# Mutating a minibinder against an Algoriphagus MoaF-like domain-containing protein

The target is a MoaF-like domain-containing protein from Algoriphagus.

Target sequence: MKYFASLLVLASIILAGCSDSESVTYIGKTLEYQYGESIYHVTFDSDSEMHWEAVAGDETGAKEFETYKAEWIDSQKLFITWGEANGIGVSQILDFENGIVYNHLLRDRDVSIGMGEIRFLD

Starting binder sequence: NEEEERKRKNKEELEETKQRLLKEIRENKPSTEEEKEEMVLRAIGLMKRDAKRLKEAFGEEAKEEAKEYLEKVKEEFKEAVNQ

Co-folded model of the target and the binder:
Amino acid sequence: MKYFASLLVLASIILAGCSDSESVTYIGKTLEYQYGESIYHVTFDSDSEMHWEAVAGDETGAKEFETYKAEWIDSQKLFITWGEANGIGVSQILDFENGIVYNHLLRDRDVSIGMGEIRFLD
Amino acid sequence: NEEEERKRKNKEELEETKQRLLKEIRENKPSTEEEKEEMVLRAIGLMKRDAKRLKEAFGEEAKEEAKEYLEKVKEEFKEAVNQ
Repeated sequence: MKYFASLLVLASIILAGCSDSESVTYIGKTLEYQYGESIYHVTFDSDSEMHWEAVAGDETGAKEFETYKAEWIDSQKLFITWGEANGIGVSQILDFENGIVYNHLLRDRDVSIGMGEIRFLD
Repeated sequence: NEEEERKRKNKEELEETKQRLLKEIRENKPSTEEEKEEMVLRAIGLMKRDAKRLKEAFGEEAKEEAKEYLEKVKEEFKEAVNQ
């Protein structure tokens, strides 16, 4: 019975450890995205609404409000996605632990991926 | 051919974006010179974003042509804020 008791204790510790993970607080904050010379500020107004602005690079001045959906991959990585008015689908993984955004664009059947840096401004 | 059709489709989509932004300008008519400048800057920034994302997704050959198109479009936005 010693091995069964050890397994139960181990399983309990694992479950409790998983439930104690804390997700990064991003709602109400502004996240800076950097893709080379292009810089965007993304403000998460709520769990479903955000707005972005291009603050450096060729697209400077571009800004829009978006309705997005989000799902935590783990406590440090957030998956977000939205559709833009031009019909392009945007999906991103925000890796807060490493300060990386993985970006995916979809237009019809055409796919583009990219990578940039992220940091909170506030 | 496929390349010419893709280029035509991309131009059509850029034109659709332009018409949407012109409609927004006309519907939200600015009254001050600062508001006019802000609306033009936003509109051309969004046009440049579309042109860049289409190029990054679909090819590099449109870069110079898109530049010339965007300059003409900027003038159309400037006219629209003054109507």

All structures and binding effects described here are predicted by computation, and none has been measured.

## Phenylalanine in place of Arg53

The first variant puts phenylalanine in place of Arg53, which sits on the binder's second helix and rests against the target's Ile88. Predicted affinity is much higher, and this becomes the working design.

The ring keeps the Ile88 contact and also reaches the target's Leu105, Leu106, Arg107 and Asp110. This partly hydrophobic patch probably suits an aromatic ring better than a charged group that is costly to pull out of water.

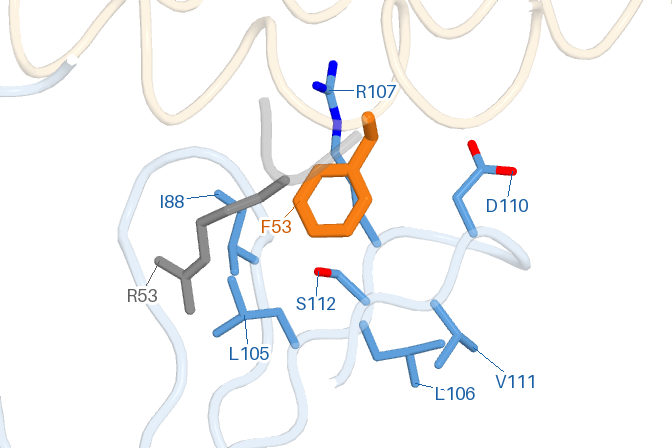
Phenylalanine (orange) in place of Arg53 (gray), with the old binder laid onto the new pose and target residues including Ile88, Leu105 and Arg107 in blue. These views use one predicted model apiece and draw its polar contacts as dashes; a bond that most other predictions lack is treated as absent in the text.

## Leucine in place of Lys11, serine in place of Arg42

Lys11, on the binder's first helix, has no lasting contact with the target. Arg42, on the second, lies against the target's Lys63, hydrogen-bonds to its backbone and forms a salt bridge with Glu64. Together the mutations are predicted to weaken binding, and neither is kept.

Leu11 stays out of the interface, while Ser42 makes only a hydrogen bond to the backbone of the target's Gly61. Losing arginine's reach and charge is the likelier cause, though an effect of Leu11 cannot be excluded.

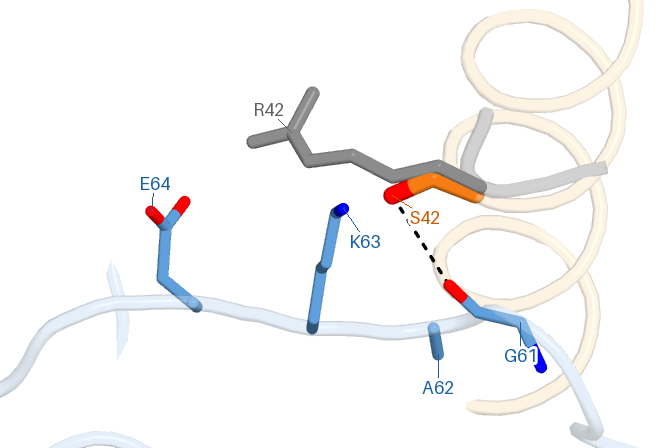
Serine in place of Arg42, beside target residues Gly61 to Glu64.

## Tyrosine in place of Lys9, tryptophan in place of Leu46

The binder's Lys9, on the first helix, pairs with the target's Asp108, and its Leu46, on the second, nestles against the target's Trp52 and Ala62. The modelled interface deteriorates sharply, so the working design stands.

The variant cannot be placed reliably on the target, leaving its contacts unknown. Tryptophan may be too bulky for the space leucine fills, but the two mutations are not separated.

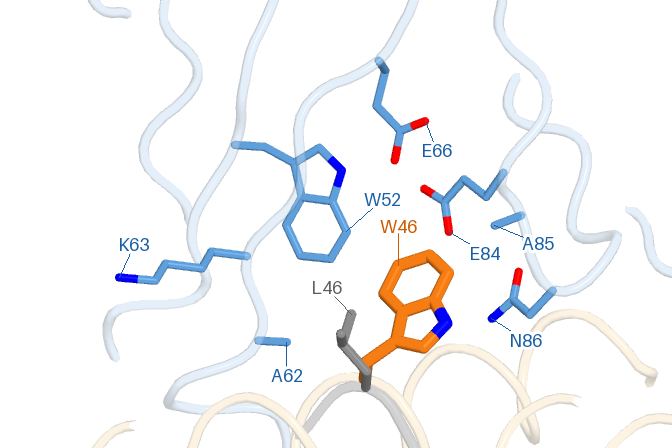
Tryptophan in place of Leu46, laid onto the earlier pose near the target's Trp52, Ala62 and Asn86.

## Histidine in place of Asn10, aspartate in place of Ala57

Both binder positions face the target's Asp110: Asn10 hydrogen-bonds to it from the first helix, and Ala57 grazes it from a loop. This pair is predicted to strengthen binding, and both mutations join the working design.

His10 keeps the hydrogen bond and adds contact with the target's Arg107, whereas Asp57 brings a negative charge close to Asp110. The ring's extra packing may outweigh that repulsion, although neither mutation is tested alone.

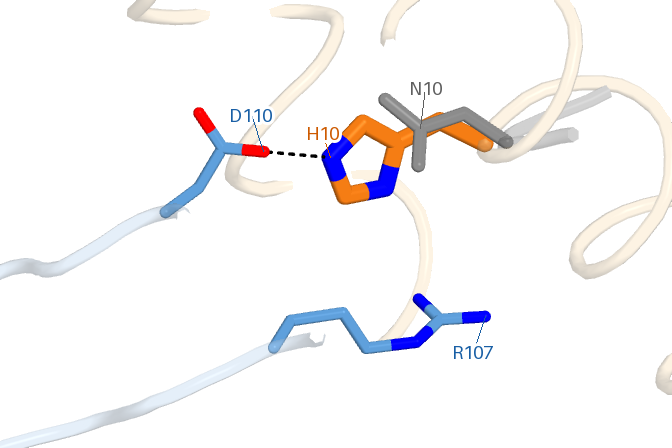
Histidine in place of Asn10, with the target's Arg107 and Asp110.

## Arginine in place of Glu13, leucine in place of Arg42

Glu13, on the binder's first helix, forms a salt bridge with the target's Arg107, while the binder's Arg42 holds the target's Lys63 and Glu64. Predicted affinity is much lower, and the variant is set aside.

Arg13 now lies against the similarly charged Arg107, and Leu42 touches only the target's Ala62. Both salt bridges and the backbone hydrogen bond are gone, so either mutation could contribute.

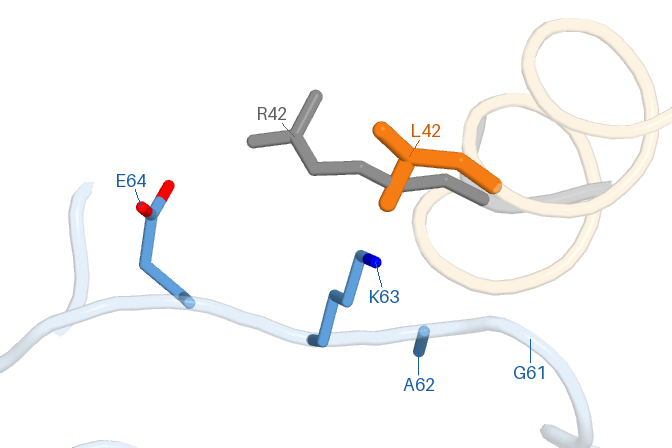
Leucine in place of Arg42, with the target's Ala62, Lys63 and Glu64.

## Phenylalanine in place of Arg49, tryptophan in place of Asp57

From the binder's second helix, Arg49 lies against the target's Trp52 and forms salt bridges with Glu59 and Glu84. The binder's Asp57 sits near the target's Asp110. The modelled interaction gets weaker, and the working design is unchanged.

Trp57 contacts the target's Arg107, Asp110 and Val111 and hydrogen-bonds to the Val111 backbone, but Phe49 merely touches Glu59. The new loop contacts apparently cannot repay the lost salt bridges.

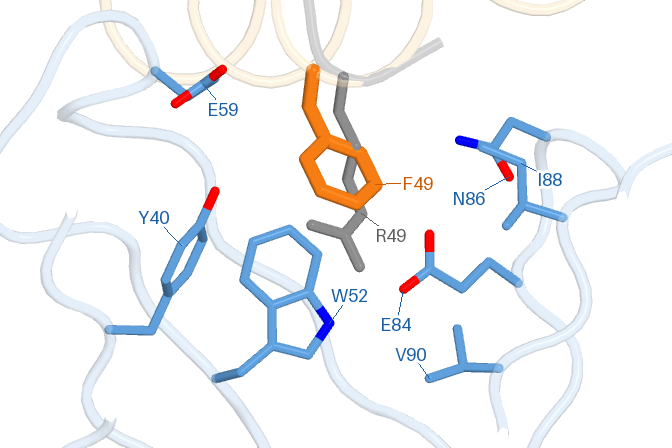
Phenylalanine in place of Arg49, among target residues including Trp52, Glu59 and Glu84.

## Serine in place of Arg42, glutamine in place of Glu56

On the binder's second helix, Arg42 engages the target's Lys63 and Glu64, while Glu56 only brushes the target's Ser112. These mutations are predicted to diminish binding greatly and are dropped.

Gln56 remains just as peripheral, and Ser42 again bonds to the backbone of the target's Gly61. Arginine's lost interactions are the probable cost, but the contacts do not explain why this variant suffers more than the earlier one with serine.

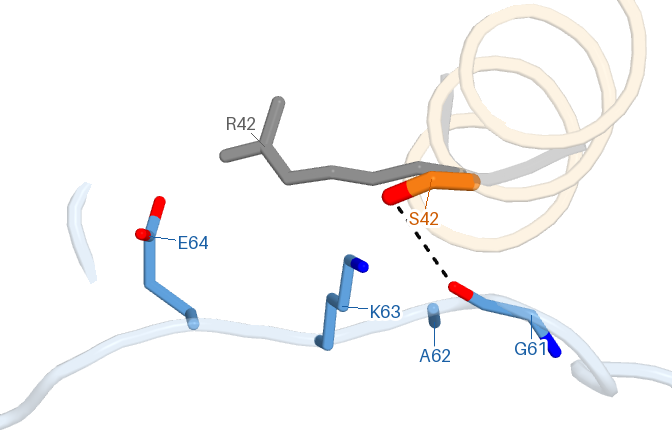
Serine in place of Arg42, shown with the target's Gly61, Lys63 and Glu64.

## Arginine in place of Lys48, glutamine in place of Arg49

These residues are neighbours on the binder's second helix. Lys48 touches the target's Asp58, and Arg49 bridges the target's Glu59 and Glu84 beside Trp52. With both changed, the modelled interface deteriorates severely, and neither is carried forward.

Arg48 preserves the Asp58 contact. Gln49 still reaches Trp52 and Glu59 but, being neutral, forms no salt bridges, which suggests that packing alone is not enough here.

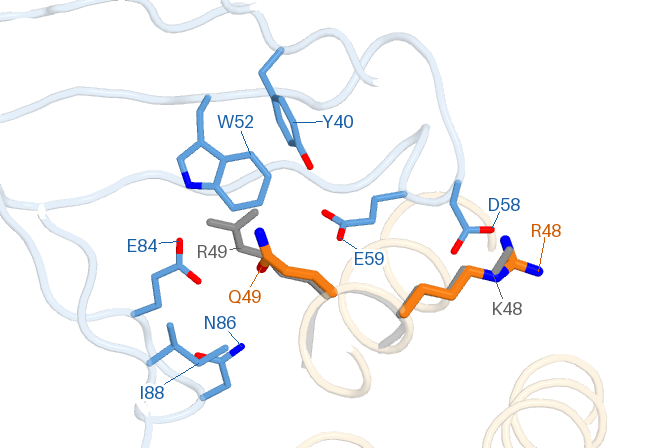
Glutamine in place of Arg49 and arginine in place of Lys48, near the target's Trp52, Asp58, Glu59 and Glu84.

## Alanine in place of Lys9, serine in place of Asp50

The binder's Lys9 forms a salt bridge with the target's Asp108. Its Asp50, on the second helix, touches the target's Asn86 and holds Arg107 through a salt bridge and a backbone hydrogen bond. Predicted affinity is higher, and the working design takes both mutations.

Ala9 hardly reaches Asp108, while Ser50 keeps the backbone bond and adds another hydrogen bond to Arg107. That target arginine loses its salt bridge to the binder's Glu13 but gains a hydrogen bond with His10. The binder's Phe53 also picks up the target's Ile88 and Leu106 again. Smaller side chains may let the helices settle more snugly, outweighing the lost charge pairs.

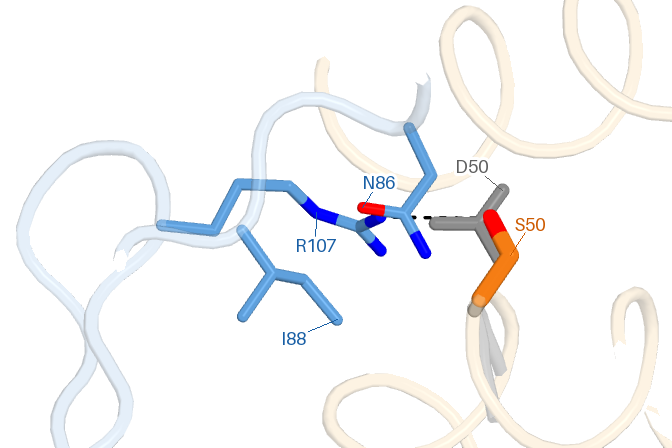
Serine in place of Asp50, with the target's Asn86, Ile88 and Arg107.

## Histidine in place of Leu41

Leu41, on the binder's second helix, lies over the target's Gly61. Predicted affinity is about the same with histidine, so leucine stays.

His41 covers Gly61 and also the adjacent Thr60. The position seems to tolerate either side chain, and an added contact need not be an advantage.

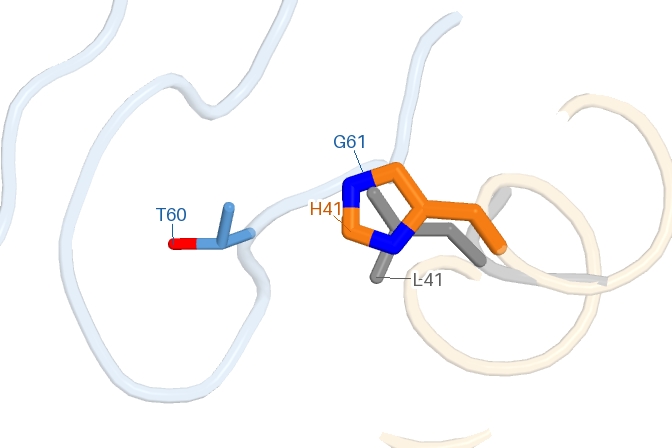
Histidine in place of Leu41, beside the target's Thr60 and Gly61.

## Glutamate in place of His10

The binder's His10 sits against the target's Arg107 and Asp110 and hydrogen-bonds to both. Glutamate is predicted to weaken binding drastically, and histidine is retained.

No dependable bound arrangement emerges, so the reason is conjecture. A carboxylate would probably repel Asp110 and, unlike asparagine or histidine, could not donate a hydrogen bond to it.

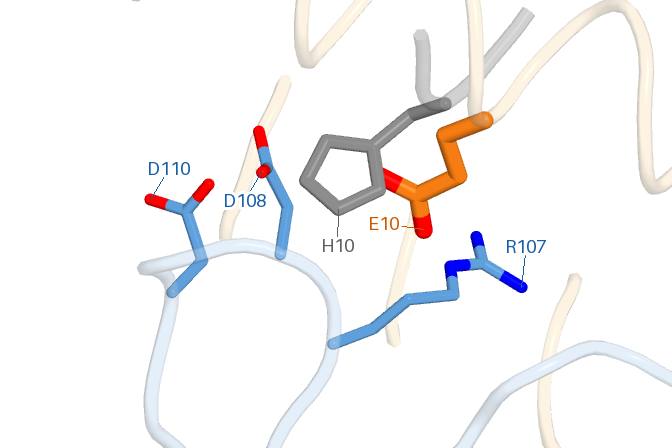
Glutamate in place of His10, laid onto the earlier pose with the target's Arg107, Asp108 and Asp110.

## Glutamine in place of Arg6

Early in the binder's first helix, Arg6 forms a salt bridge with the target's Asp110. The modelled interaction is essentially unchanged by glutamine, and the working design keeps arginine.

Gln6 only skims the target's Arg109 and Asp110. The original salt bridge may be worth little, as is common when water competes for the charges.

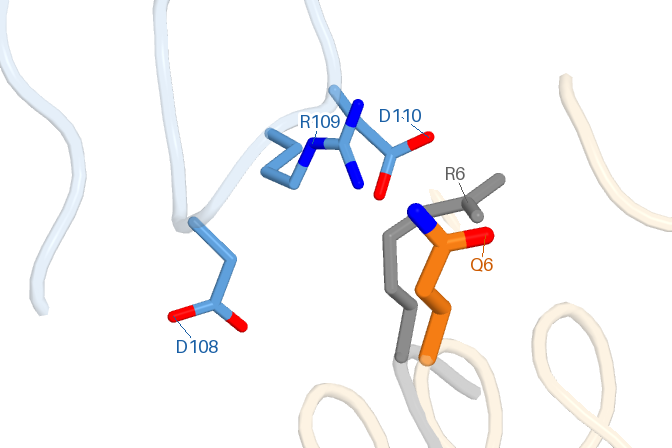
Glutamine in place of Arg6, near target residues Asp108 to Asp110.

## Glutamate in place of Arg42, tyrosine in place of Leu46

The binder's Arg42 bonds to the target's Lys63 backbone and Glu64, and a helical turn away its Leu46 meets the target's Trp52 and Ala62. The combination is predicted to diminish binding and is not adopted.

Glu42 still touches Lys63 but makes neither of arginine's bonds, and the binder's Glu38 loses its salt bridge to that lysine. Tyr46 keeps Trp52 and trades Ala62 for the target's Asn86. The missing polar interactions plausibly matter, while tyrosine's share is unclear.

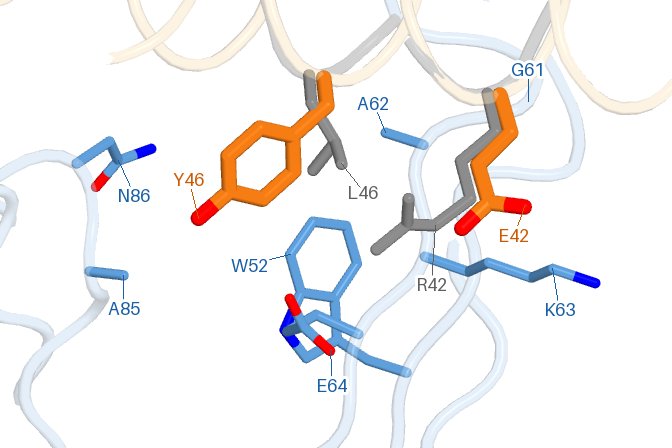
Tyrosine in place of Leu46 and glutamate in place of Arg42, with the target's Trp52, Lys63, Glu64 and Asn86.

## Phenylalanine in place of Arg49

Here the only binder residue changed is Arg49, the partner of the target's Trp52, Glu59 and Glu84. The modelled interaction gets much weaker, so arginine remains.

Phe49 touches both glutamates and the target's Ile88, but the salt bridges and the Trp52 contact disappear. The binder's Ser50 also swaps a hydrogen bond from the target's Arg107 to Asn86. As the glutamine variant suggests too, this acidic site appears to need a positive charge.

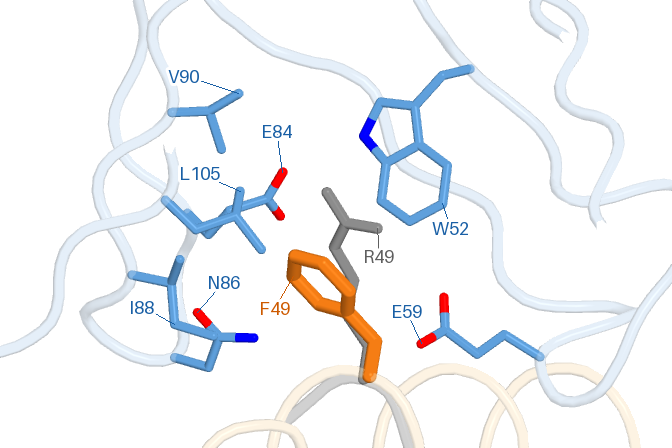
Phenylalanine in place of Arg49, with the target's Trp52, Glu59, Glu84 and Ile88.

## Lysine in place of Thr17

Thr17, on the binder's first helix, makes only glancing contact with the target's Asn86. With lysine, predicted affinity is far lower, and the mutation is discarded.

The variant's position on the target is too uncertain to read contacts from. A long, charged side chain may not fit beside the target's Asn86 loop, since light contact does not guarantee spare room.

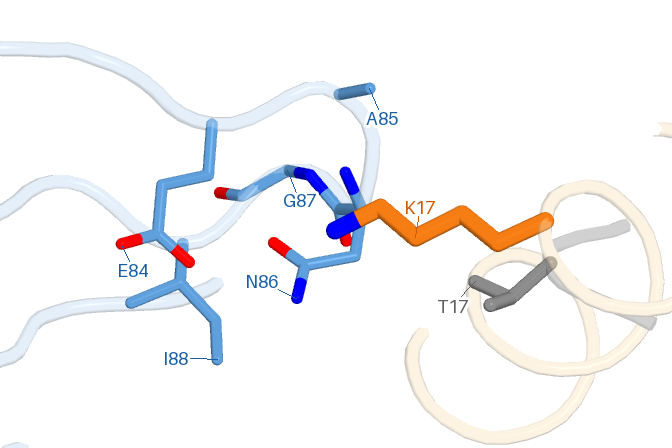
Lysine in place of Thr17, laid onto the earlier pose beside target residues Glu84 to Ile88.

## Arginine in place of Glu13

In the working design, Glu13 leans on the target's Arg107 but no longer forms a salt bridge with it. Arginine leaves predicted affinity roughly level and is not taken up.

Arg13 lies against the like-charged Arg107 but pairs with the target's Asp108, and the effects may cancel. This points to Leu42 as the main liability when the two were combined, although the working design has changed in between.

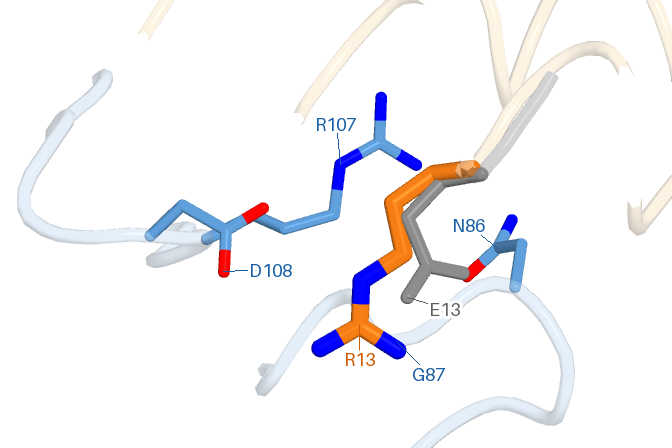
Arginine in place of Glu13, near the target's Arg107 and Asp108.

## The resulting design

The best design carries alanine in place of Lys9, histidine in place of Asn10, serine in place of Asp50, phenylalanine in place of Arg53 and aspartate in place of Ala57. Its predicted affinity is much higher than that of the start, and its interface is modelled with confidence.

Final binder sequence: NEEEERKRAHKEELEETKQRLLKEIRENKPSTEEEKEEMVLRAIGLMKRSAKFLKEDFGEEAKEEAKEYLEKVKEEFKEAVNQ

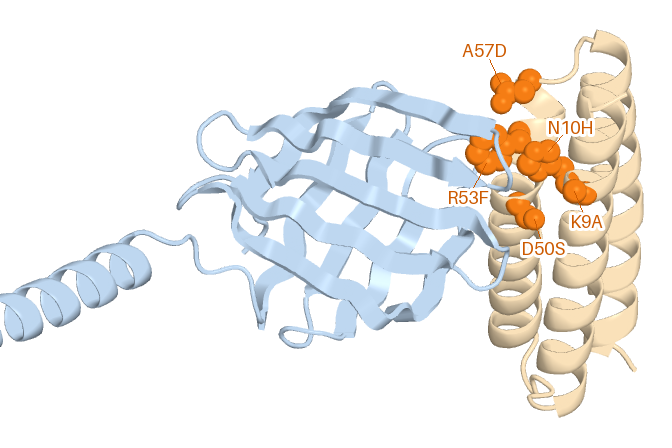
The whole final complex, with the target in pale blue, the binder in pale orange and side chains that differ from the start as orange spheres.

## What this target wants from a binder

The predictions favor an aromatic ring at binder position 53, against the target's Ile88, Leu105 and Leu106, and arginine at 49, between the target's Glu59 and Glu84. They also favor a hydrogen-bond donor such as histidine at 10, facing the target's Asp110. Single mutations support the importance of each position.

Paired mutations suggest keeping arginine at 42 for the target's Lys63 backbone and Glu64, and a moderately sized hydrophobic residue such as leucine at 46 for its Trp52. Alanine at 9 and serine at 50 are favored together. Binder positions 6, 13 and 41 tolerate the single replacements tried.

The predictions argue against glutamate at 10, lysine at 17, removing the arginine at 42 or 49 and, less certainly, a bulky ring at 46.